The target is olivetolic acid cyclase from Cannabis sativa.

Target sequence: MAVKHLIVLKFKDEITEAQKEEFFKTYVNLVNIIPAMKDVYWGKDVTQKNKEEGYTHIVEVTFESVETIQDYIIHPAHVGFGDVYRSFWEKLLIFDYTPRK

Starting antibody Fv, each chain numbered sequentially: VH: QVQLVESGGGVVRPGRSLRLSCAASGFTLGTYFMNWVRQAPGKGLEWVAYITSYYDIIYYRDSVKGRFTISRDDSKNTLYLQMNSLRTEDTAVYYCARFNFYVDVSGLLIPLMLVWGLGTTVTVSS VL: DIVMTQSPLSLSVTPGEPASISCRSSQSVSGKKGIVLLDWYLQKPGHSPQLLIYLGSNRLSGVPDRFSGSGSGTEYTLKISRVEAEDVGVYYCMQNLYLPFTFGQGTKLEIK

All structures and binding effects here are computed, and none has been tested at the bench.

## Mutant 1: CDR-H3 and CDR-L1

Carrying heavy-chain G107N and light-chain K32R, K33N and I35V, the binder is predicted to bind about as well as the starting design, which remains our reference. Heavy-chain N107 adds packing against target K25 and T26, and light-chain R32 hydrogen-bonds to the target backbone at V31, I34, P35 and M37. Possibly offsetting this, the arginine lies near the positive target K38, and the shorter light-chain V35 loses target I33.

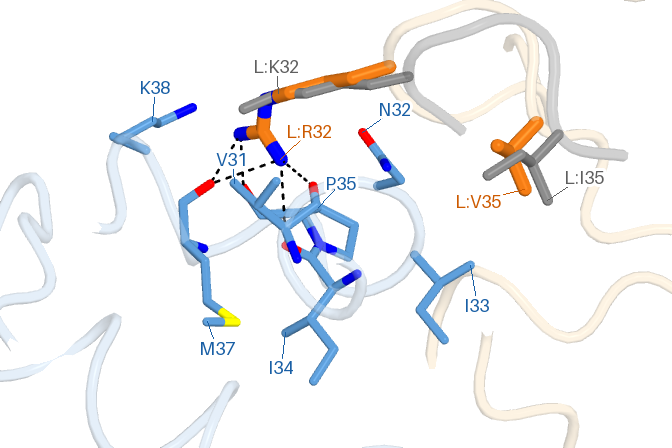
Light-chain K32R and I35V near target N32, I33 and K38, with old side chains gray, new ones orange and target residues blue. Here and below, any dashes link polar atoms that lie close in one sampled model; some don't hold up in repeat predictions, and the text doesn't count them.

## Mutant 2: The CDR-H3 tip

Heavy-chain V103L, V105K, S106D and G107L together are a slight loss for predicted binding. Heavy-chain L107 rests against target E22, K25 and T26, but heavy-chain L103 only grazes target T26 and Y85, where valine packed, and position 105 gives up its backbone hydrogen bond to target K25. The new contacts apparently fall short of replacing the old.

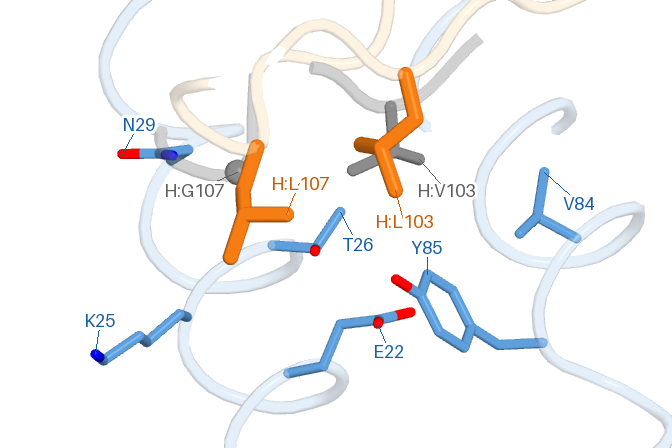
Heavy-chain G107L and V103L beside target E22, K25, T26 and Y85.

## Mutant 3: CDR-H2 and two light-chain loops

When introduced together, heavy-chain Y55I and light-chain K32Q, L97F and Y98L impair modelled binding. Heavy-chain I55 no longer reaches target H78, light-chain Q32 lacks the hydrogen bonds to target N32 and M37, and light-chain F97 lacks the one to target H75. Packing on target P35 survives, but any of these losses could be responsible.

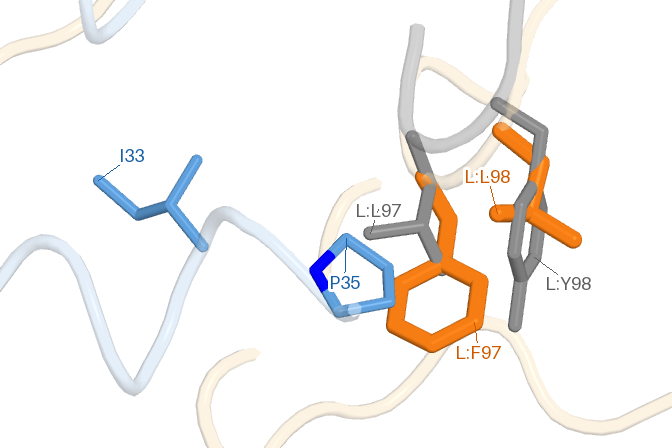
Light-chain L97F and Y98L with target I33 and P35.

## Mutant 4: Heavy-chain 108

Heavy-chain L108T gives roughly the reference's predicted affinity and is not kept. Leucine lies against target I33, whereas the smaller, more polar threonine only brushes it and target N29. This particular hydrophobic contact therefore seems dispensable.

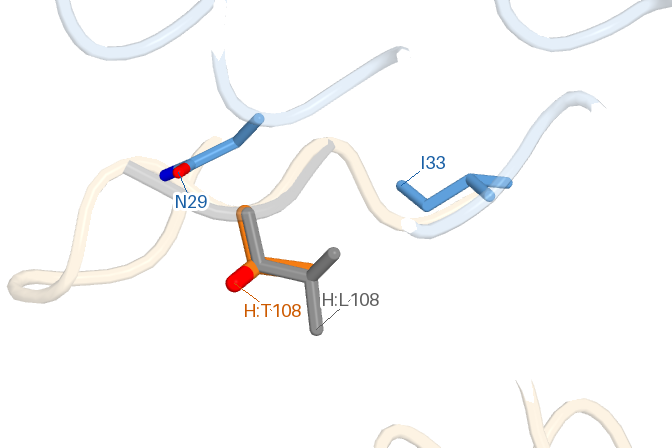
Heavy-chain L108T next to target N29 and I33.

## Mutant 5: Light-chain 97

What light-chain L97Q does to predicted binding is strengthen it, and this mutant becomes the reference. The CDR-L3 glutamine retains leucine's packing on target P35 and its backbone hydrogen bond to target H75, while its amide adds a bond to the backbone of target I33. That bond plausibly explains the gain, although CDR-H2 loses some packing.

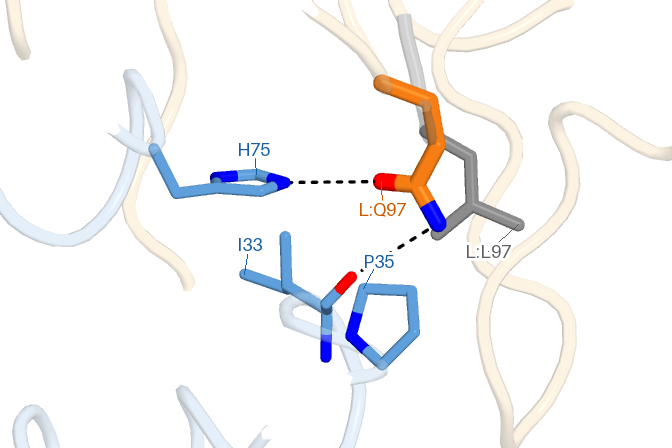
Light-chain L97Q among target I33, P35 and H75.

## Mutant 6: Heavy-chain 107 and light-chain 32

With heavy-chain G107N and light-chain K32R, computed binding is essentially unchanged, so the reference stays. The asparagine packs against target K25 and hydrogen-bonds to target T26, and the arginine bonds to the target backbone at V31, P35 and M37. However, it again approaches target K38, and light-chain Q97 loses its bond to target I33, so the effects may cancel.

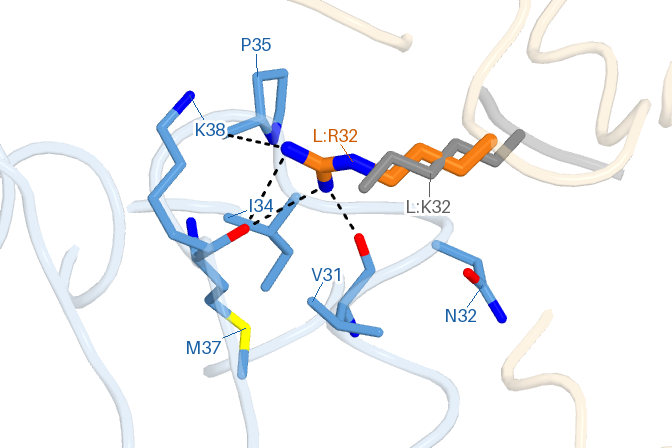
Light-chain K32R with target V31, P35, M37 and K38.

## Mutant 7: Light-chain 33

Light-chain K33N alone is a loss for predicted binding. Lysine's long side chain lies along target N32, and asparagine trades that packing for a hydrogen bond. Nearby, light-chain K32 loses its backbone pairing with target N32, and light-chain I35 comes off target I33, suggesting that CDR-L1 sits less well in this background.

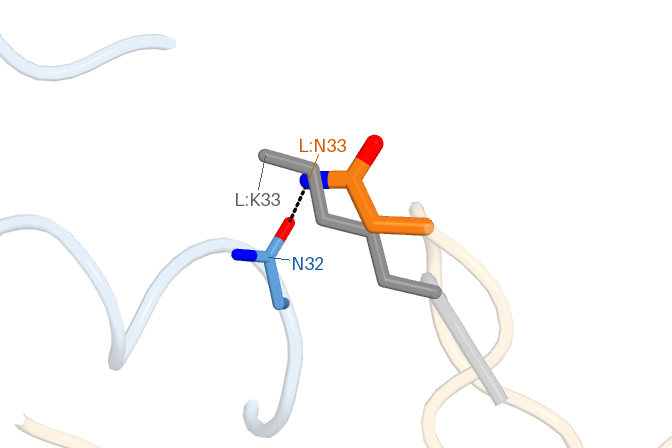
Light-chain K33N facing target N32.

## Mutant 8: Light-chain 33 and 97

Introduced into the reference, light-chain K33N and Q97L impair predicted binding. The asparagine still touches target N32, but leucine can only pack against target I33, where glutamine made a hydrogen bond. The result agrees with the earlier single comparisons at both positions.

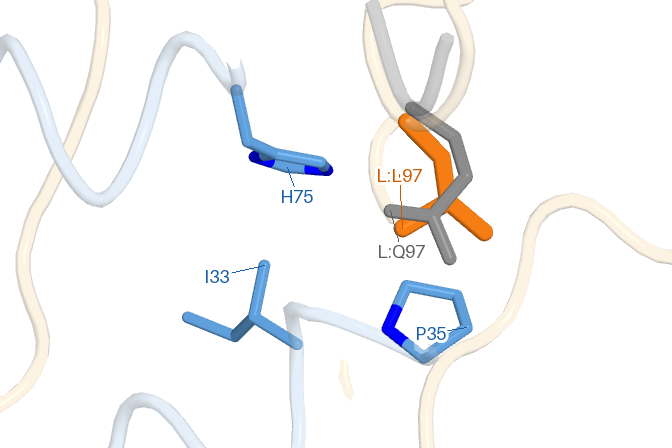
Light-chain Q97L beside target I33, P35 and H75.

## Mutant 9: CDR-H3, CDR-L1 and CDR-L3

Heavy-chain G107N with light-chain K32R, Q97L and F101L gives a predicted affinity gain, and all four enter the reference. Heavy-chain N107 adds packing on target K25 and T26, and light-chain R32 bonds to the backbone of target M37. Yet light-chain L97 loses the bond to target I33, and light-chain L101 scarcely reaches target P76. Only light-chain F101L is new to the series, but it is never tested alone, and the contacts do not readily explain the gain.

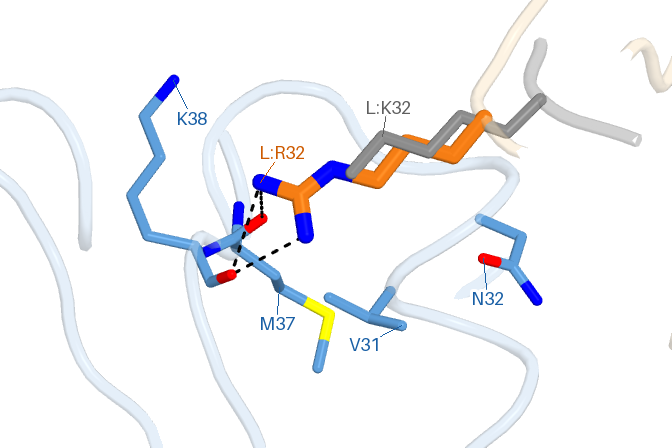
Light-chain K32R near target N32, M37 and K38.

## Mutant 10: Heavy-chain 99 and light-chain 33

Heavy-chain F99T and light-chain K33N leave modelled binding about as it is, and neither is kept. Heavy-chain 99 has no stable target contact before or after, and light-chain N33 preserves the packing on target N32. The cost of that asparagine thus seems to depend on its surroundings.

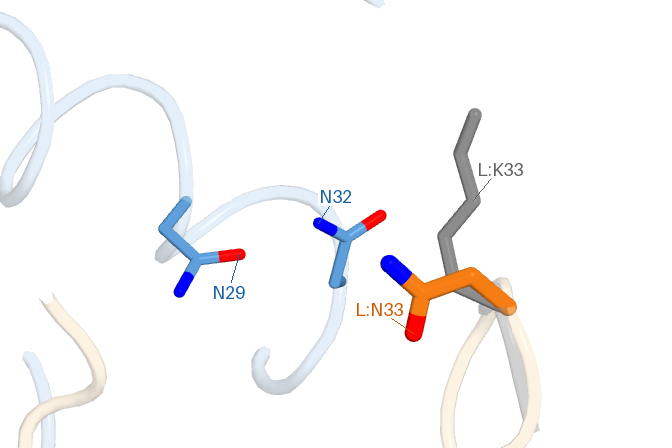
Light-chain K33N with target N29 and N32.

## Mutant 11: CDR-H3 and light-chain 99

Carrying heavy-chain F101L, S106Q and L109M and light-chain L99V, the binder is predicted to match the reference, which stays. Heavy-chain L101 and M109 keep their contacts around target G80, and both reach target V84. Light-chain V99 holds target I74 while exchanging P76 for H75. This surface appears to accept several hydrophobic shapes.

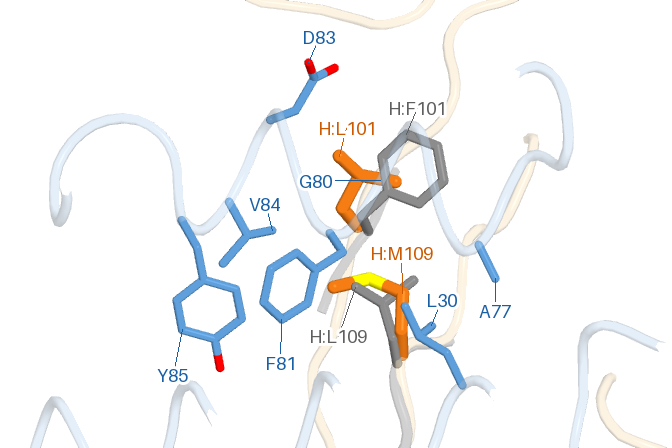
Heavy-chain L109M and F101L against target A77, G80, F81 and V84.

## Mutant 12: Two heavy-chain phenylalanines

Heavy-chain F33L and F101V are binding-neutral in the model and are not retained. The CDR-H1 leucine covers target P76 and V79 as phenylalanine did, while the valine stays on target G80 and shifts from D83 to V84. Neither aromatic ring seems essential here.

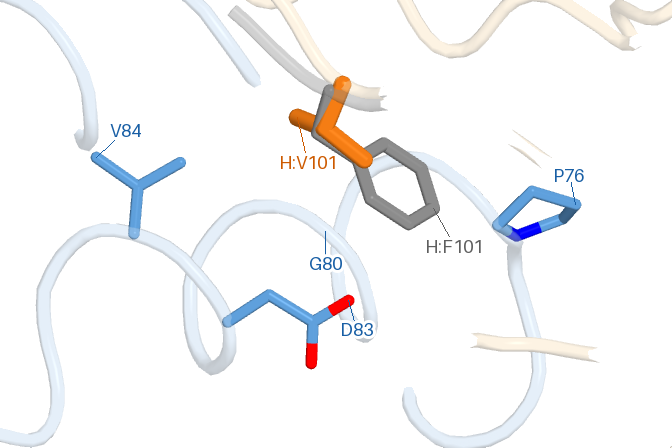
Heavy-chain F101V near target G80, D83 and V84.

## Mutant 13: Light-chain 33 and 98

When introduced together, light-chain K33N and Y98R impair predicted binding. They still contact target N32 and P35 respectively, although light-chain R32 loses its packing on target N32. Aromatic rings generally stack well on proline, so arginine may be a poorer partner, but its effect cannot be separated from the asparagine's.

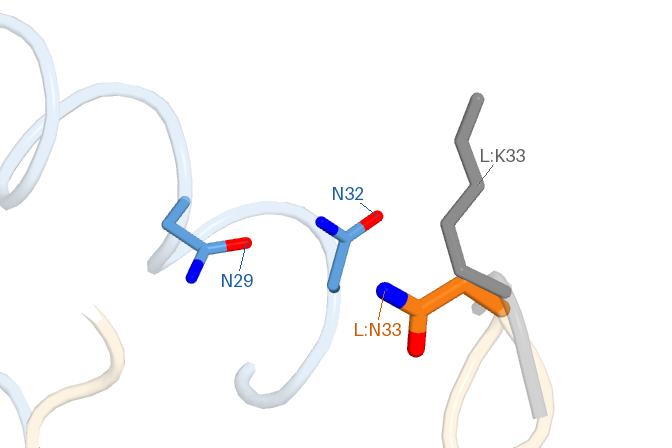
Light-chain K33N alongside target N29 and N32.

## Mutant 14: Around target N32 and I33

Heavy-chain N107Y and L108Q with light-chain K33T and L37F give a predicted affinity loss. Heavy-chain Y107 exchanges target T26 for E22, and heavy-chain Q108 swaps packing on target I33 for a hydrogen bond to N32. Both light-chain positions keep their contacts. Heavy-chain L109 loses target A77 and G80, so poorer seating of CDR-H3 is a possible cause.

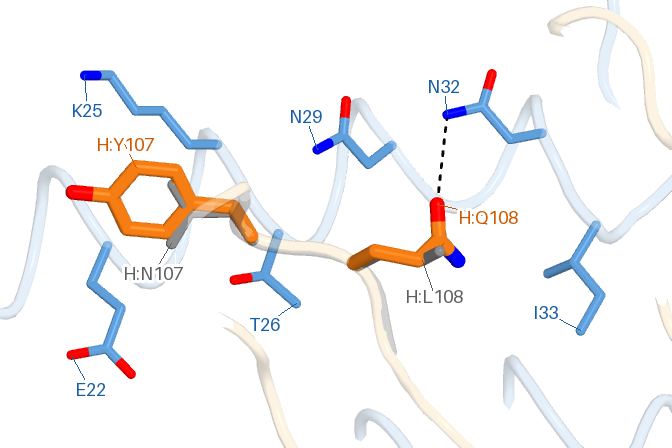
Heavy-chain N107Y and L108Q with target E22, K25, N32 and I33.

## Mutant 15: Light-chain 97 and 101

What light-chain L97I and L101Y do to computed binding is weaken it. Isoleucine keeps leucine's contacts, and tyrosine adds packing on target H75 and P76. Elsewhere, CDR-H3 loses contacts with target D83 and Y85, and light-chain K33 leaves target N32. The larger ring may shift the fit, though neither replacement is isolated.

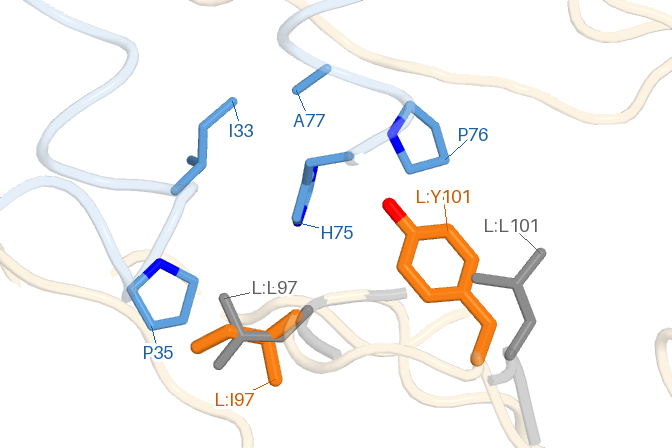
Light-chain L97I and L101Y beside target P35, H75 and P76.

## Mutant 16: Heavy-chain 107

Carrying heavy-chain N107T, the binder is predicted to bind less well than the reference. Threonine retains the packing on target K25 and T26 and the backbone bond to target N29, so local contacts do not explain the loss. Farther off, heavy-chain Y54 loses target G82 and R86.

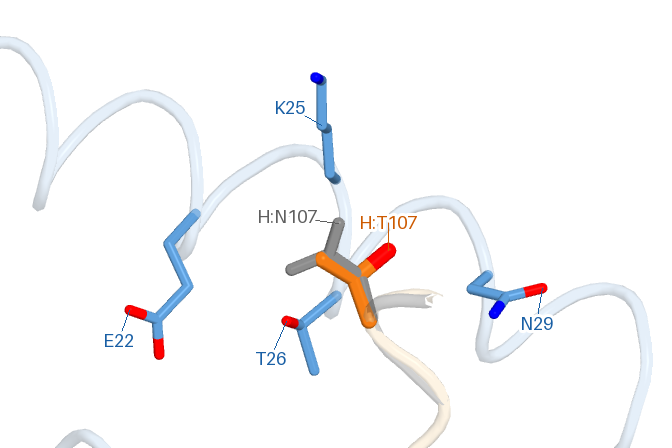
Heavy-chain N107T next to target K25, T26 and N29.

## Mutant 17: Light-chain 96 and 97

Light-chain N96R and L97W are a slight gain for predicted binding, and both join the reference. Where leucine packed only on target P35, the broad indole spans target N32 through P35, with the backbone bond to target H75 intact. Light-chain 96 only skims target H75 before and after. The contacts point toward tryptophan, but the gain belongs to the pair.

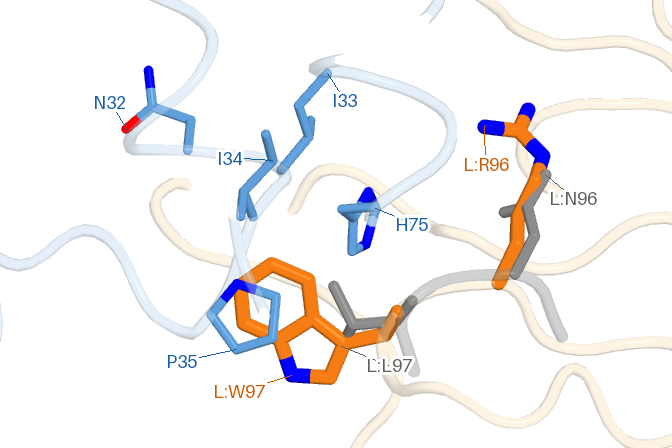
Light-chain L97W and N96R with target N32, I33, I34, P35 and H75.

## Mutant 18: Both CDR3 loops

Introduced together, heavy-chain F101V and P111R and light-chain W97L and Y98R severely impair predicted binding. The binder can no longer be placed reliably, so its new contacts cannot be interpreted. In the reference, heavy-chain P111 meets target P76, and light-chain W97 and Y98 meet target P35. Putting two charges at these proline contacts while shrinking two aromatic residues may be more than the interface tolerates.

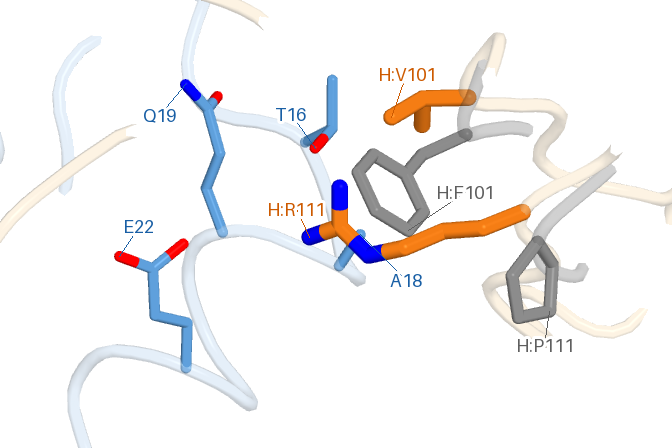
Heavy-chain F101V and P111R, with the old binder laid onto the new pose, near target T16, A18, Q19 and E22.

## What this target wants

The best design is mutant 17, with a confidently modelled interface and far better predicted binding than the start. It carries heavy-chain G107N and light-chain K32R, N96R, L97W and F101L.

Final sequence: VH: QVQLVESGGGVVRPGRSLRLSCAASGFTLGTYFMNWVRQAPGKGLEWVAYITSYYDIIYYRDSVKGRFTISRDDSKNTLYLQMNSLRTEDTAVYYCARFNFYVDVSNLLIPLMLVWGLGTTVTVSS VL: DIVMTQSPLSLSVTPGEPASISCRSSQSVSGRKGIVLLDWYLQKPGHSPQLLIYLGSNRLSGVPDRFSGSGSGTEYTLKISRVEAEDVGVYYCMQRWYLPLTFGQGTKLEIK

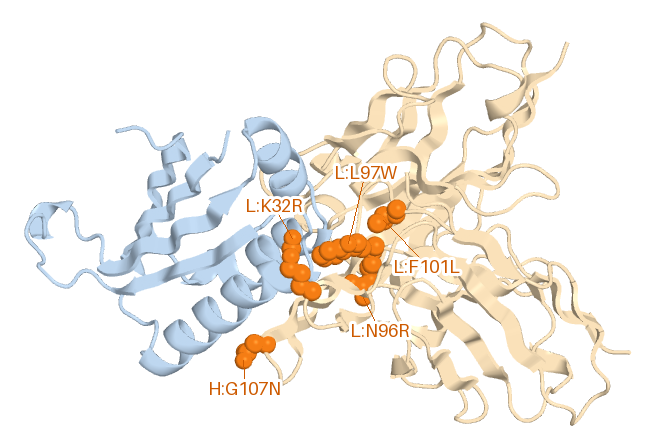
The final complex, with the target pale blue, the binder pale orange and side chains that differ from the start as orange spheres.

The predictions favor a light chain that covers target N32 to P35 and hydrogen-bonds to the exposed backbone there. At light-chain 97, glutamine beats leucine on its own, and tryptophan does so slightly alongside light-chain R96. The best arrangement also has light-chain R32 reaching the target backbone, K33 packing beside it, an aromatic Y98 and a modestly sized L101.

On the heavy chain, the models prefer asparagine to threonine at 107, against target K25, T26 and N29. Hydrophobic residues at heavy-chain 33, 101 and 109 cover the target helix from P76 to V84, with some freedom of shape, while CDR-H2 tyrosines meet target I74 and R86.

The predictions argue against light-chain K33N, which appears in no improved mutant. More tentatively, since these come only in combinations, they disfavor glutamine at light-chain 32, tyrosine at light-chain 101 or heavy-chain 107, and arginine at light-chain 98 or heavy-chain 111, where uncharged rings meet the target's prolines.